Binder variants against deoxyxylulose-5-phosphate synthase

The binder covers a mostly helical surface of deoxyxylulose-5-phosphate synthase from Actinomycetes, where nonpolar side chains lie among arginines, with strands and loops along one edge. All structures and outcomes here are computed predictions, and none has been tested by experiment.

The target sequence, possibly one domain of the enzyme: MANAKTSYVCLPCRASYKQPYDSTRQRICPRCAEPLIHAGSAFAVPRRRDVAAWRTLSVLLNAGVGFHKSCCGGPGYRPRTLREVRERMAYAGRSGEPIARALVRYDVP

The starting design, an 85-residue minibinder: SRLRRFADAFRSIDRDYPDLAFVIFMIVSRIPDAERAARRIRRQARLYPDGSAHQARKLDRLIAALLRLSEEEIEAFARNYYRDQ

This is the structural model for those sequences.
């Protein structure tokens, strides 16, 4: 059975690499030698020139929010802009909810 | 206090470079060890190519302040910053 590939990203290089998932192995960026971050199999790589998308992605991945497929579909809602992130950060502050949970809420009151 | 100095440095970044501030906040929220967090912040700051002396000075000031904090102080910052907004 072939190993399903998933995305690992280098945020400084704005690069994505598809590799078999292996939780025992640290993946290294071939361009800058920094550790890669596991982004998930439902990850759609932004164009390298789309700095705003990479900045939003950096916030999500550093918060531990990935793009993993569920048994029933894709990863669910993810913020696409820093405005959406700020709204959810503010919600987390007023609600006491963990930031990673707040970041993936489709609607915030 | 040391925590106040760090918070002031962070607020200055949040005002001028809000996307970098979010990344810094996420890092310190997940990595309350000051040295590990500082190394991760430096690594991730390369995504933000403004490159200005202004941004660099603010980042250096923040990291210097961060390295003086205890784990408990970092956790308190992460718990309270947005609660106090």
């Amino acid at each position: 059975m072939a190993n399903a590939k998933t995305s690992y990203v280098c945020l400084p290089c704005r690069a994505s690499y598809k590799q078999p998932y292996d939780s025992t192995r640290q993946r290294i960026c071939p361009r800058c030698a920094e550790p890669l971050i596991h982004a998930g199999s439902a990850f759609a790589v932004p164009r390298r020139r789309d700095v705003a998308a990479w900045r939003t992605l950096s916030v999500l991945l550093n918060a531990g929010v990935g793009f993993h497929k569920s048994c029933c579909g894709g990863p669910g809602y993810r913020p696409r802009t820093l405005r959406e992130v700020r709204e959810r950060m503010a919600y987390a502050g007023r609600s006491g909810e963990p930031i990673a949970r707040a970041l993936v809420r489709y609607d915030v009151p | 206090s040391r925590l106040r100095r760090f918070a002031d440095a962070f607020r200055s970044i949040d005002r001028d470079y809000p996307d970098l501030a979010f990344v810094i906040f996420m890092i310190v929220s997940r990595i309350p060890d000051a040295e590990r967090a500082a190394r991760r912040i430096r690594r991730q700051a390369r995504l933000y190519p403004d490159g200005s002396a202004h941004q660099a000075r603010k980042l250096d000031r923040l990291i210097a302040a961060l390295l003086r904090l205890s784990e408990e102080e970092i956790e308190a910052f992460a718990r309270n910053y947005y609660r106090d907004q």

Binder helix 2 lies across target V59, A63 and M89, while helix 3 reaches toward target L11, E34 and W54. Each variant makes one edit to the running best, which is initially the starting design.

1. With Y48D, predicted target binding is greatly diminished. Binder Y48, in the loop after helix 3, rests against target R55; with aspartate there, the model finds no reliable placement for the binder. An opposite charge might seem a good match for arginine, but the short carboxylate probably cannot replace the broad face of a ring.

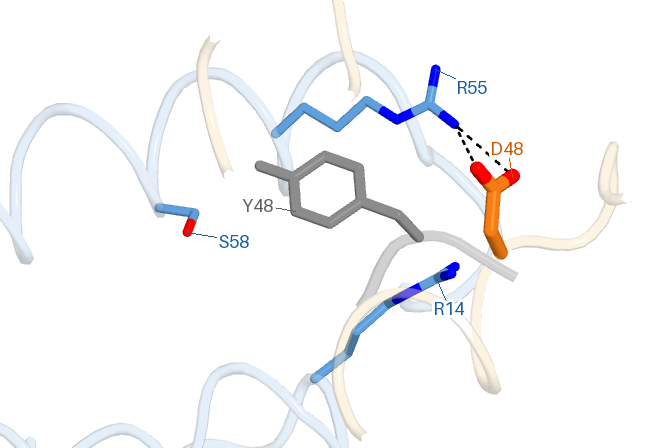
Y48D beside target R14, R55 and S58, with the old side chain in gray, the new one in orange and target residues in blue. Throughout, dashed lines are the polar contacts of just the one model drawn; only those that persist from model to model count as bonds in the text.

2. Y82H leaves the modelled hold on the target looser than that of the running best. Binder Y82, on helix 5, lies against target M89, and the histidine variant has no well-defined binding position. A smaller, more polar ring is plausibly a poorer partner for methionine.

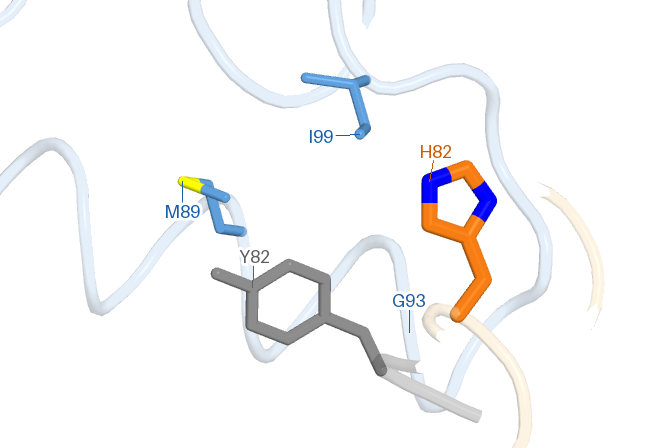
Y82H with target M89, G93 and I99.

3. According to the model, L47F leaves binding essentially unaffected. On binder helix 3, leucine contacts target R14, W54 and R55, whereas phenylalanine meets target P12 and E34. Binder M26 also loses touch with target N62. The new contacts appear to offset the old ones in this background, and L47 stays.

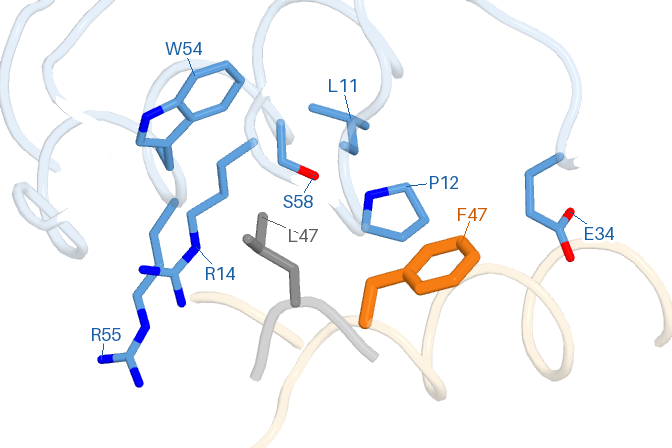
L47F among target P12, R14, E34, W54 and R55.

4. The predicted effect of R83L is reduced target engagement relative to the running best. Binder R83, on helix 5, only grazes target G93, yet with leucine the binder's placement becomes uncertain. So faint a contact does not explain the loss.

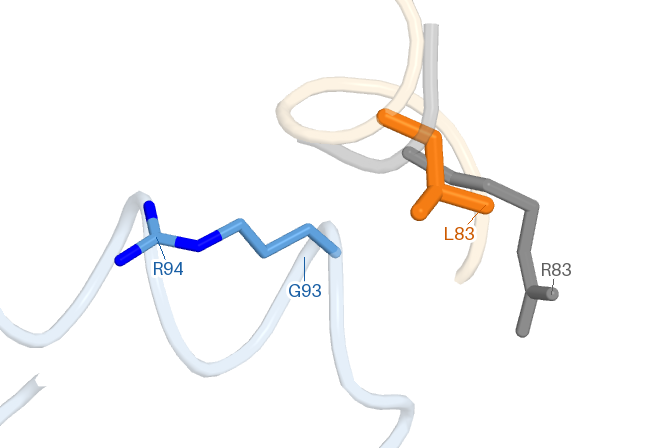
R83L near target G93 and R94, with the variant laid onto the earlier design's pose.

5. Computed binding after R30L is far worse than that of the running best. From binder helix 2, R30 hydrogen-bonds to the backbone of target N62 and leans on target A63. Leucine is shorter and its side chain donates no hydrogen bond, which may be why no dependable complex emerges.

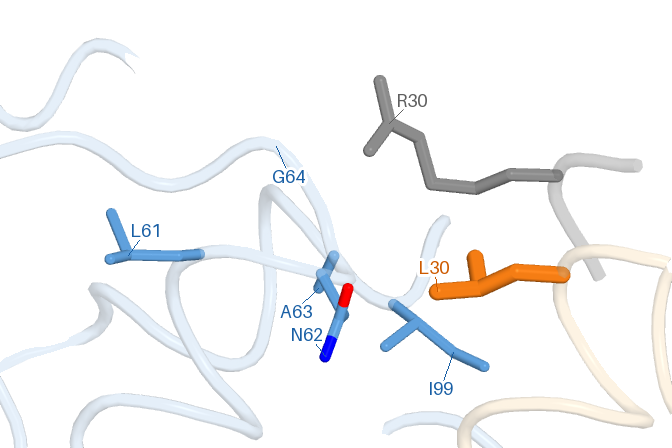
R30L beside target N62, A63 and G64.

6. The prediction places R46I level with the running best. Binder R46, on helix 3, forms a salt bridge with target E34; isoleucine gives this up and merely brushes target P12. The bridge seems dispensable, perhaps because binder R43 also pairs with that glutamate. The edit is not kept.

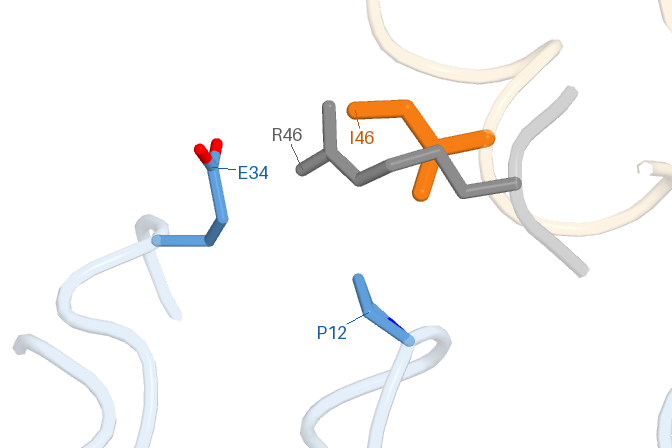
R46I with target P12 and E34.

7. With M26Y, expected target binding is sharply diminished. Binder M26, on helix 2, nestles among target V59, N62, A63, M89 and I99, and the tyrosine variant cannot be placed with any certainty. This largely nonpolar hollow probably accommodates a flexible methionine more easily than a rigid ring tipped with a hydroxyl.

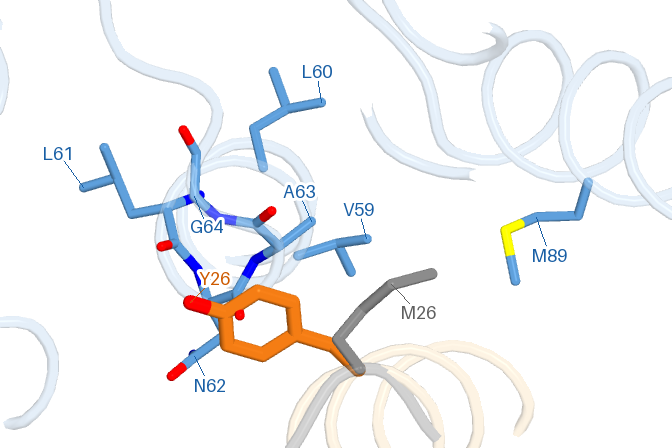
M26Y among target V59, N62, A63 and M89, with the variant laid onto the earlier design's pose.

8. D14A leaves the predicted hold on the target about as it was. Binder D14, on helix 1, makes a salt bridge with target R86, while alanine has no lasting contact. The pair apparently adds little, as is common when water competes for both charges. The starting design remains the running best.

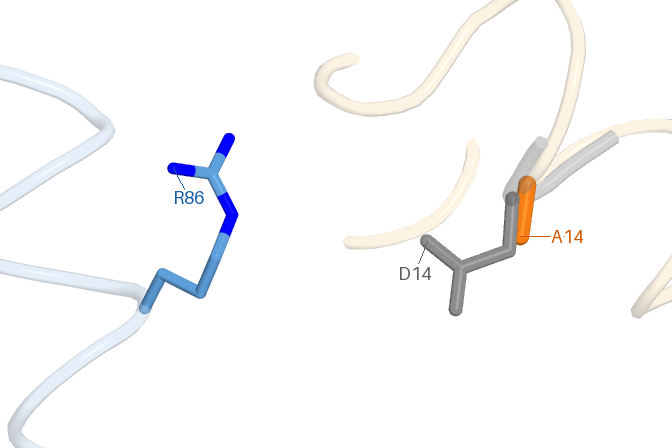
D14A with target R86.

9. According to the model, R43H greatly increases binding to the target. On binder helix 3, arginine lies against target E34 and forms a salt bridge with it. Histidine loses the bridge but touches target P12 and C32 as well as E34, and binder L47 gains a backbone hydrogen bond to target R55. A compact ring seems to fit this corner better than a long charged chain. R43H is carried forward.

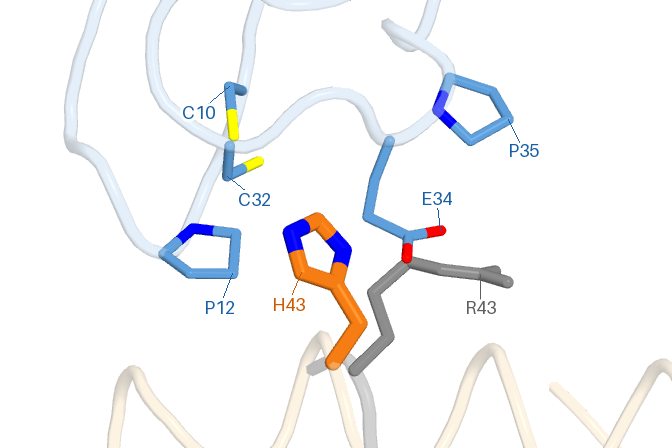
R43H among target C10, P12, C32, E34 and P35.

10. The modelled effect of Q44L is much reduced engagement relative to the running best. Binder Q44, on helix 3, contacts target L11 and hydrogen-bonds to target N62; leucine keeps no steady contact. Binder H43 also parts from target C32, and binder L47 from target L11, despite added contacts on helices 1 and 2. The amide may help seat all of helix 3.

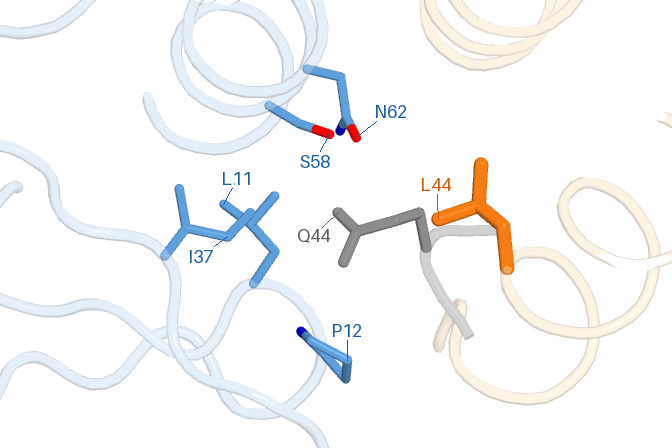
Q44L beside target L11, S58 and N62.

11. Predicted binding after L47F, now alongside binder H43, is far worse than that of the running best. Leucine's contacts with target L11, R14, W54 and R55, including the backbone hydrogen bond, give way to target P12 alone. Binder V23 loses target S58, and binder I27 and R40 lose target N62, although contacts form elsewhere. The ring tolerated earlier may cost more now that leucine is better seated.

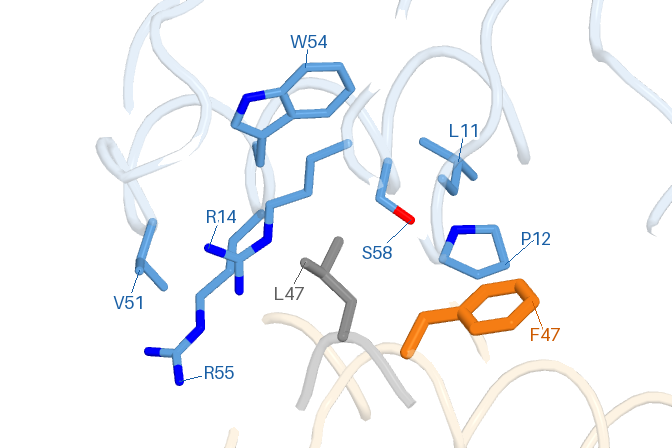
L47F with target L11, P12, R14, W54 and R55.

12. The calculation places Y48E far below the running best. Binder Y48 lies along target R55 and hydrogen-bonds to its backbone; glutamate forms a salt bridge with it instead. Some new contacts appear, but binder F22, V23 and F25 lose target V59, S58 and I99, respectively. As with aspartate, charge seems a poor substitute for aromatic packing.

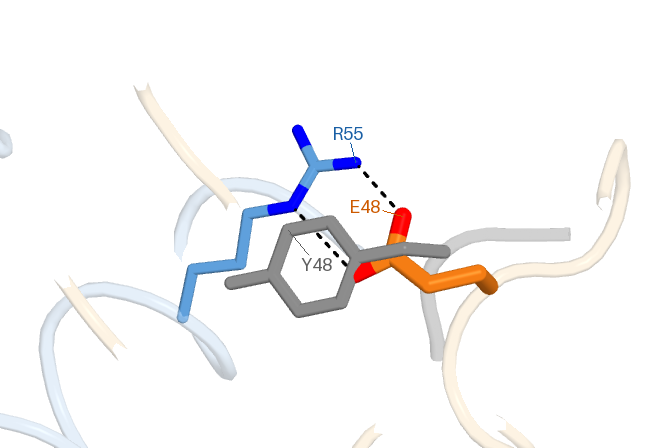
Y48E beside target R55, with the old binder laid onto the new pose.

13. With Y48F, computed target binding is enhanced. Phenylalanine keeps the binder loop against target R55 while giving up the hydrogen bond to its backbone. Together with the acidic variants, this suggests that the ring is what matters, though the contacts do not show why removing the hydroxyl helps. Y48F joins R43H in the running best.

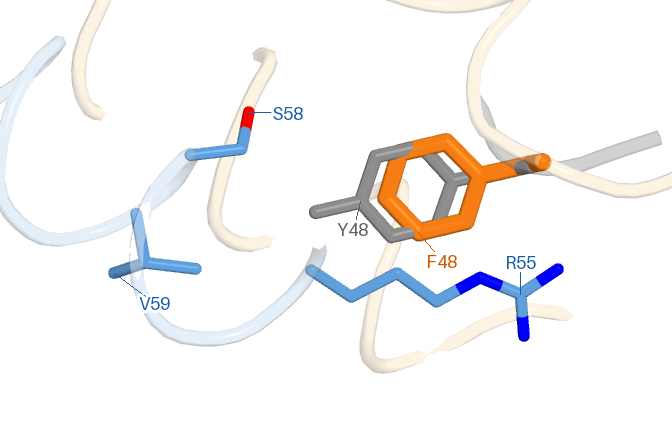
Y48F with target R55, S58 and V59.

14. L47F, made with binder H43 and F48 in place, leaves the predicted hold much looser. Phenylalanine trades target L11, R14, W54 and R55 for P12 and E34, and the binder shifts. Binder D14 and D19 gain salt bridges, but binder V23 and I27 come away from target S58, V59 and N62. The ring again appears unable to occupy leucine's site, a change that is costly in both backgrounds containing H43.

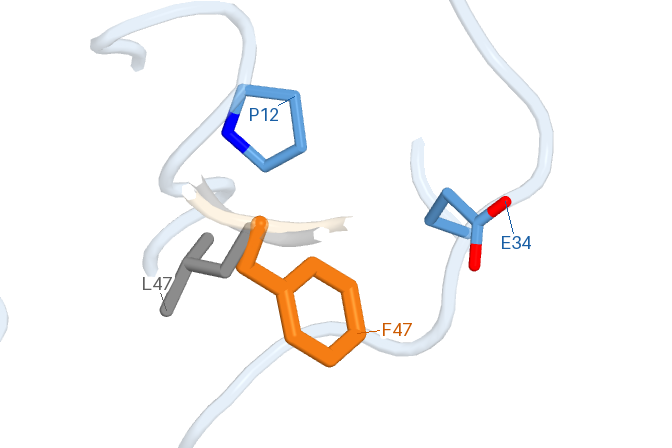
L47F near target P12 and E34, with the old binder laid onto the new pose.

15. According to the model, H43N strongly decreases binding. Asparagine on binder helix 3 keeps target E34 but loses target P12 and C32, and a new salt bridge from binder D19 to target R55 does not compensate. Arginine also misses P12 and C32, which supports the idea that histidine's advantage comes from packing against them.

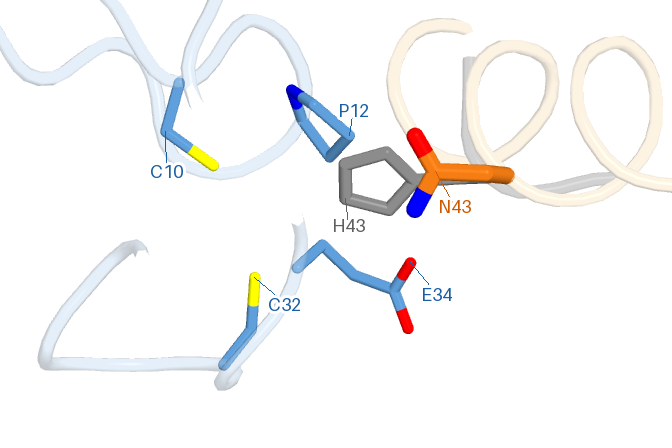
H43N among target C10, P12, C32 and E34.

16. The predicted effect of F22L is improved engagement relative to the running best. On binder helix 2, phenylalanine touches target V59, V85, R86 and M89; leucine retains only R86 and M89. Binder P18, however, gains a backbone hydrogen bond to target R86, so the smaller side chain may let the helix settle more favorably. F22L is carried forward.

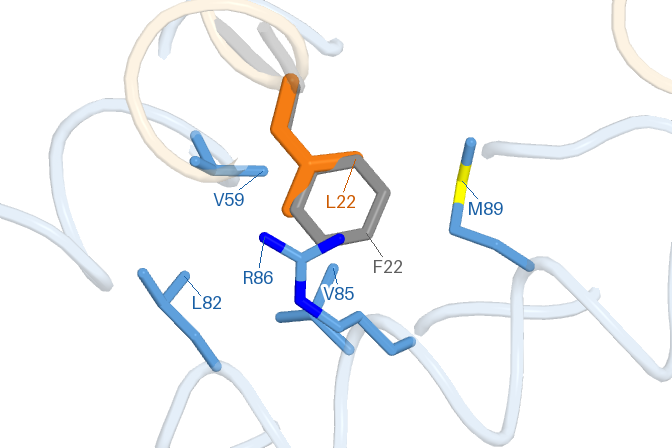
F22L with target V59, L82, V85, R86 and M89.

17. Expected binding after I27V is on par with that of the running best. Either side chain on binder helix 2 rests against target N62, so isoleucine's extra carbon seems to contribute little. I27 stays.

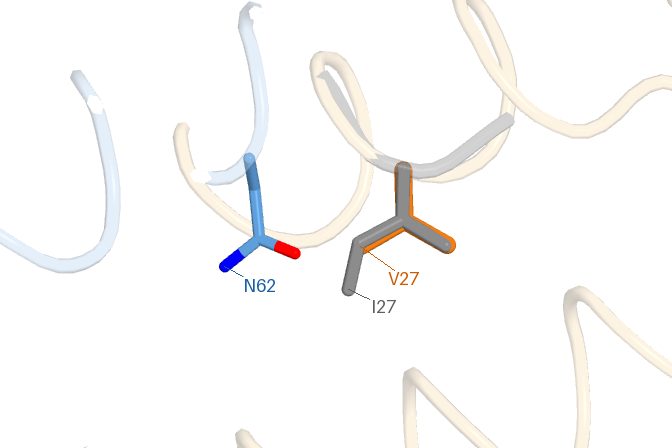
I27V beside target N62.

18. The prediction places F25I level with the running best. Binder F25, on helix 2, covers target M89 and I99, whereas isoleucine only skims M89. Binder Y82 moves from target M89 to I99, binder R46 gains target P12, and binder V23 loses target S58. These rearrangements may roughly cancel, and the edit is not kept.

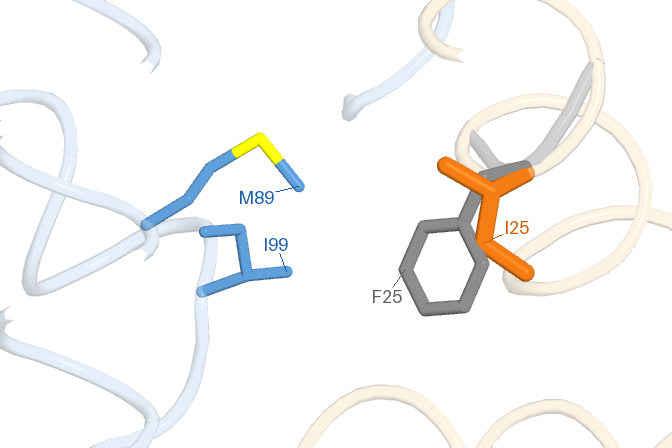
F25I with target M89 and I99.

19. With V23Y, modelled target binding is greatly diminished. Binder V23, on helix 2, sits against target S58 and V59, while tyrosine makes only glancing contact with these and target N62. Binder Q44 gains target P12 but loses its hydrogen bond to target S58, and binder L47 loses target L11. The large ring probably cannot fit where the helices approach closely.

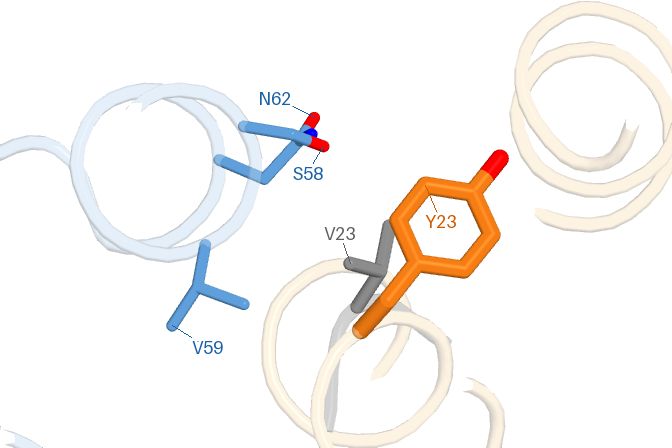
V23Y beside target S58, V59 and N62.

The best design overall is variant 16, which carries F22L, R43H and Y48F. It is predicted to bind far better than the starting design, with a well-defined interface.

Its sequence: SRLRRFADAFRSIDRDYPDLALVIFMIVSRIPDAERAARRIRHQARLFPDGSAHQARKLDRLIAALLRLSEEEIEAFARNYYRDQ

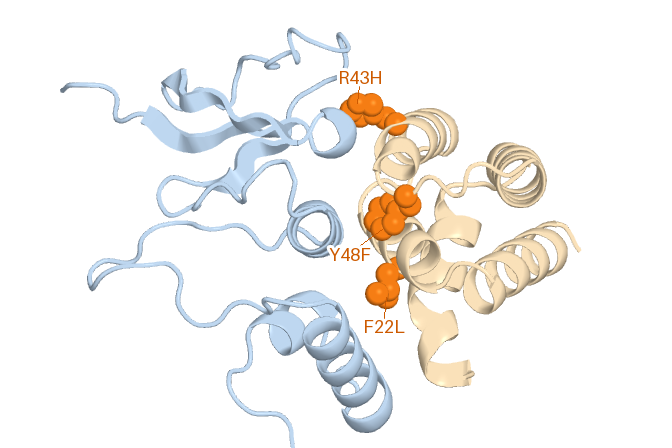
The whole final complex, with the target in pale blue, the binder in pale orange and the side chains changed by F22L, R43H and Y48F as orange spheres.

For this target, the predictions favor a binder whose helix 2 presents nonpolar side chains of modest size: leucine at 22 against target R86 and M89, a small residue such as valine at 23 against target S58 and V59, and flexible methionine at 26 in the hollow around target V59, A63 and I99. Arginine at binder position 30 adds a hydrogen bond to the backbone of target N62.

On helix 3 and the following loop, they favor histidine at 43 against target P12, C32 and E34, glutamine at 44 for hydrogen bonds to target S58 and N62, leucine at 47 beside target L11 and W54, and an aromatic ring at 48, preferably phenylalanine, along target R55. On binder helix 5, Y82 and R83 fare better than the replacements tried. Binder positions 14, 25, 27 and 46 each tolerate the edit made there.

The predictions argue against bulky rings at binder positions 23 and 26, and at 47 once H43 is present. They also disfavor leucine in place of the hydrogen-bonding residues at 30 and 44, and acids at 48. Although this surface offers several charged partners, a well-fitting side chain generally appears to be worth more here than a salt bridge.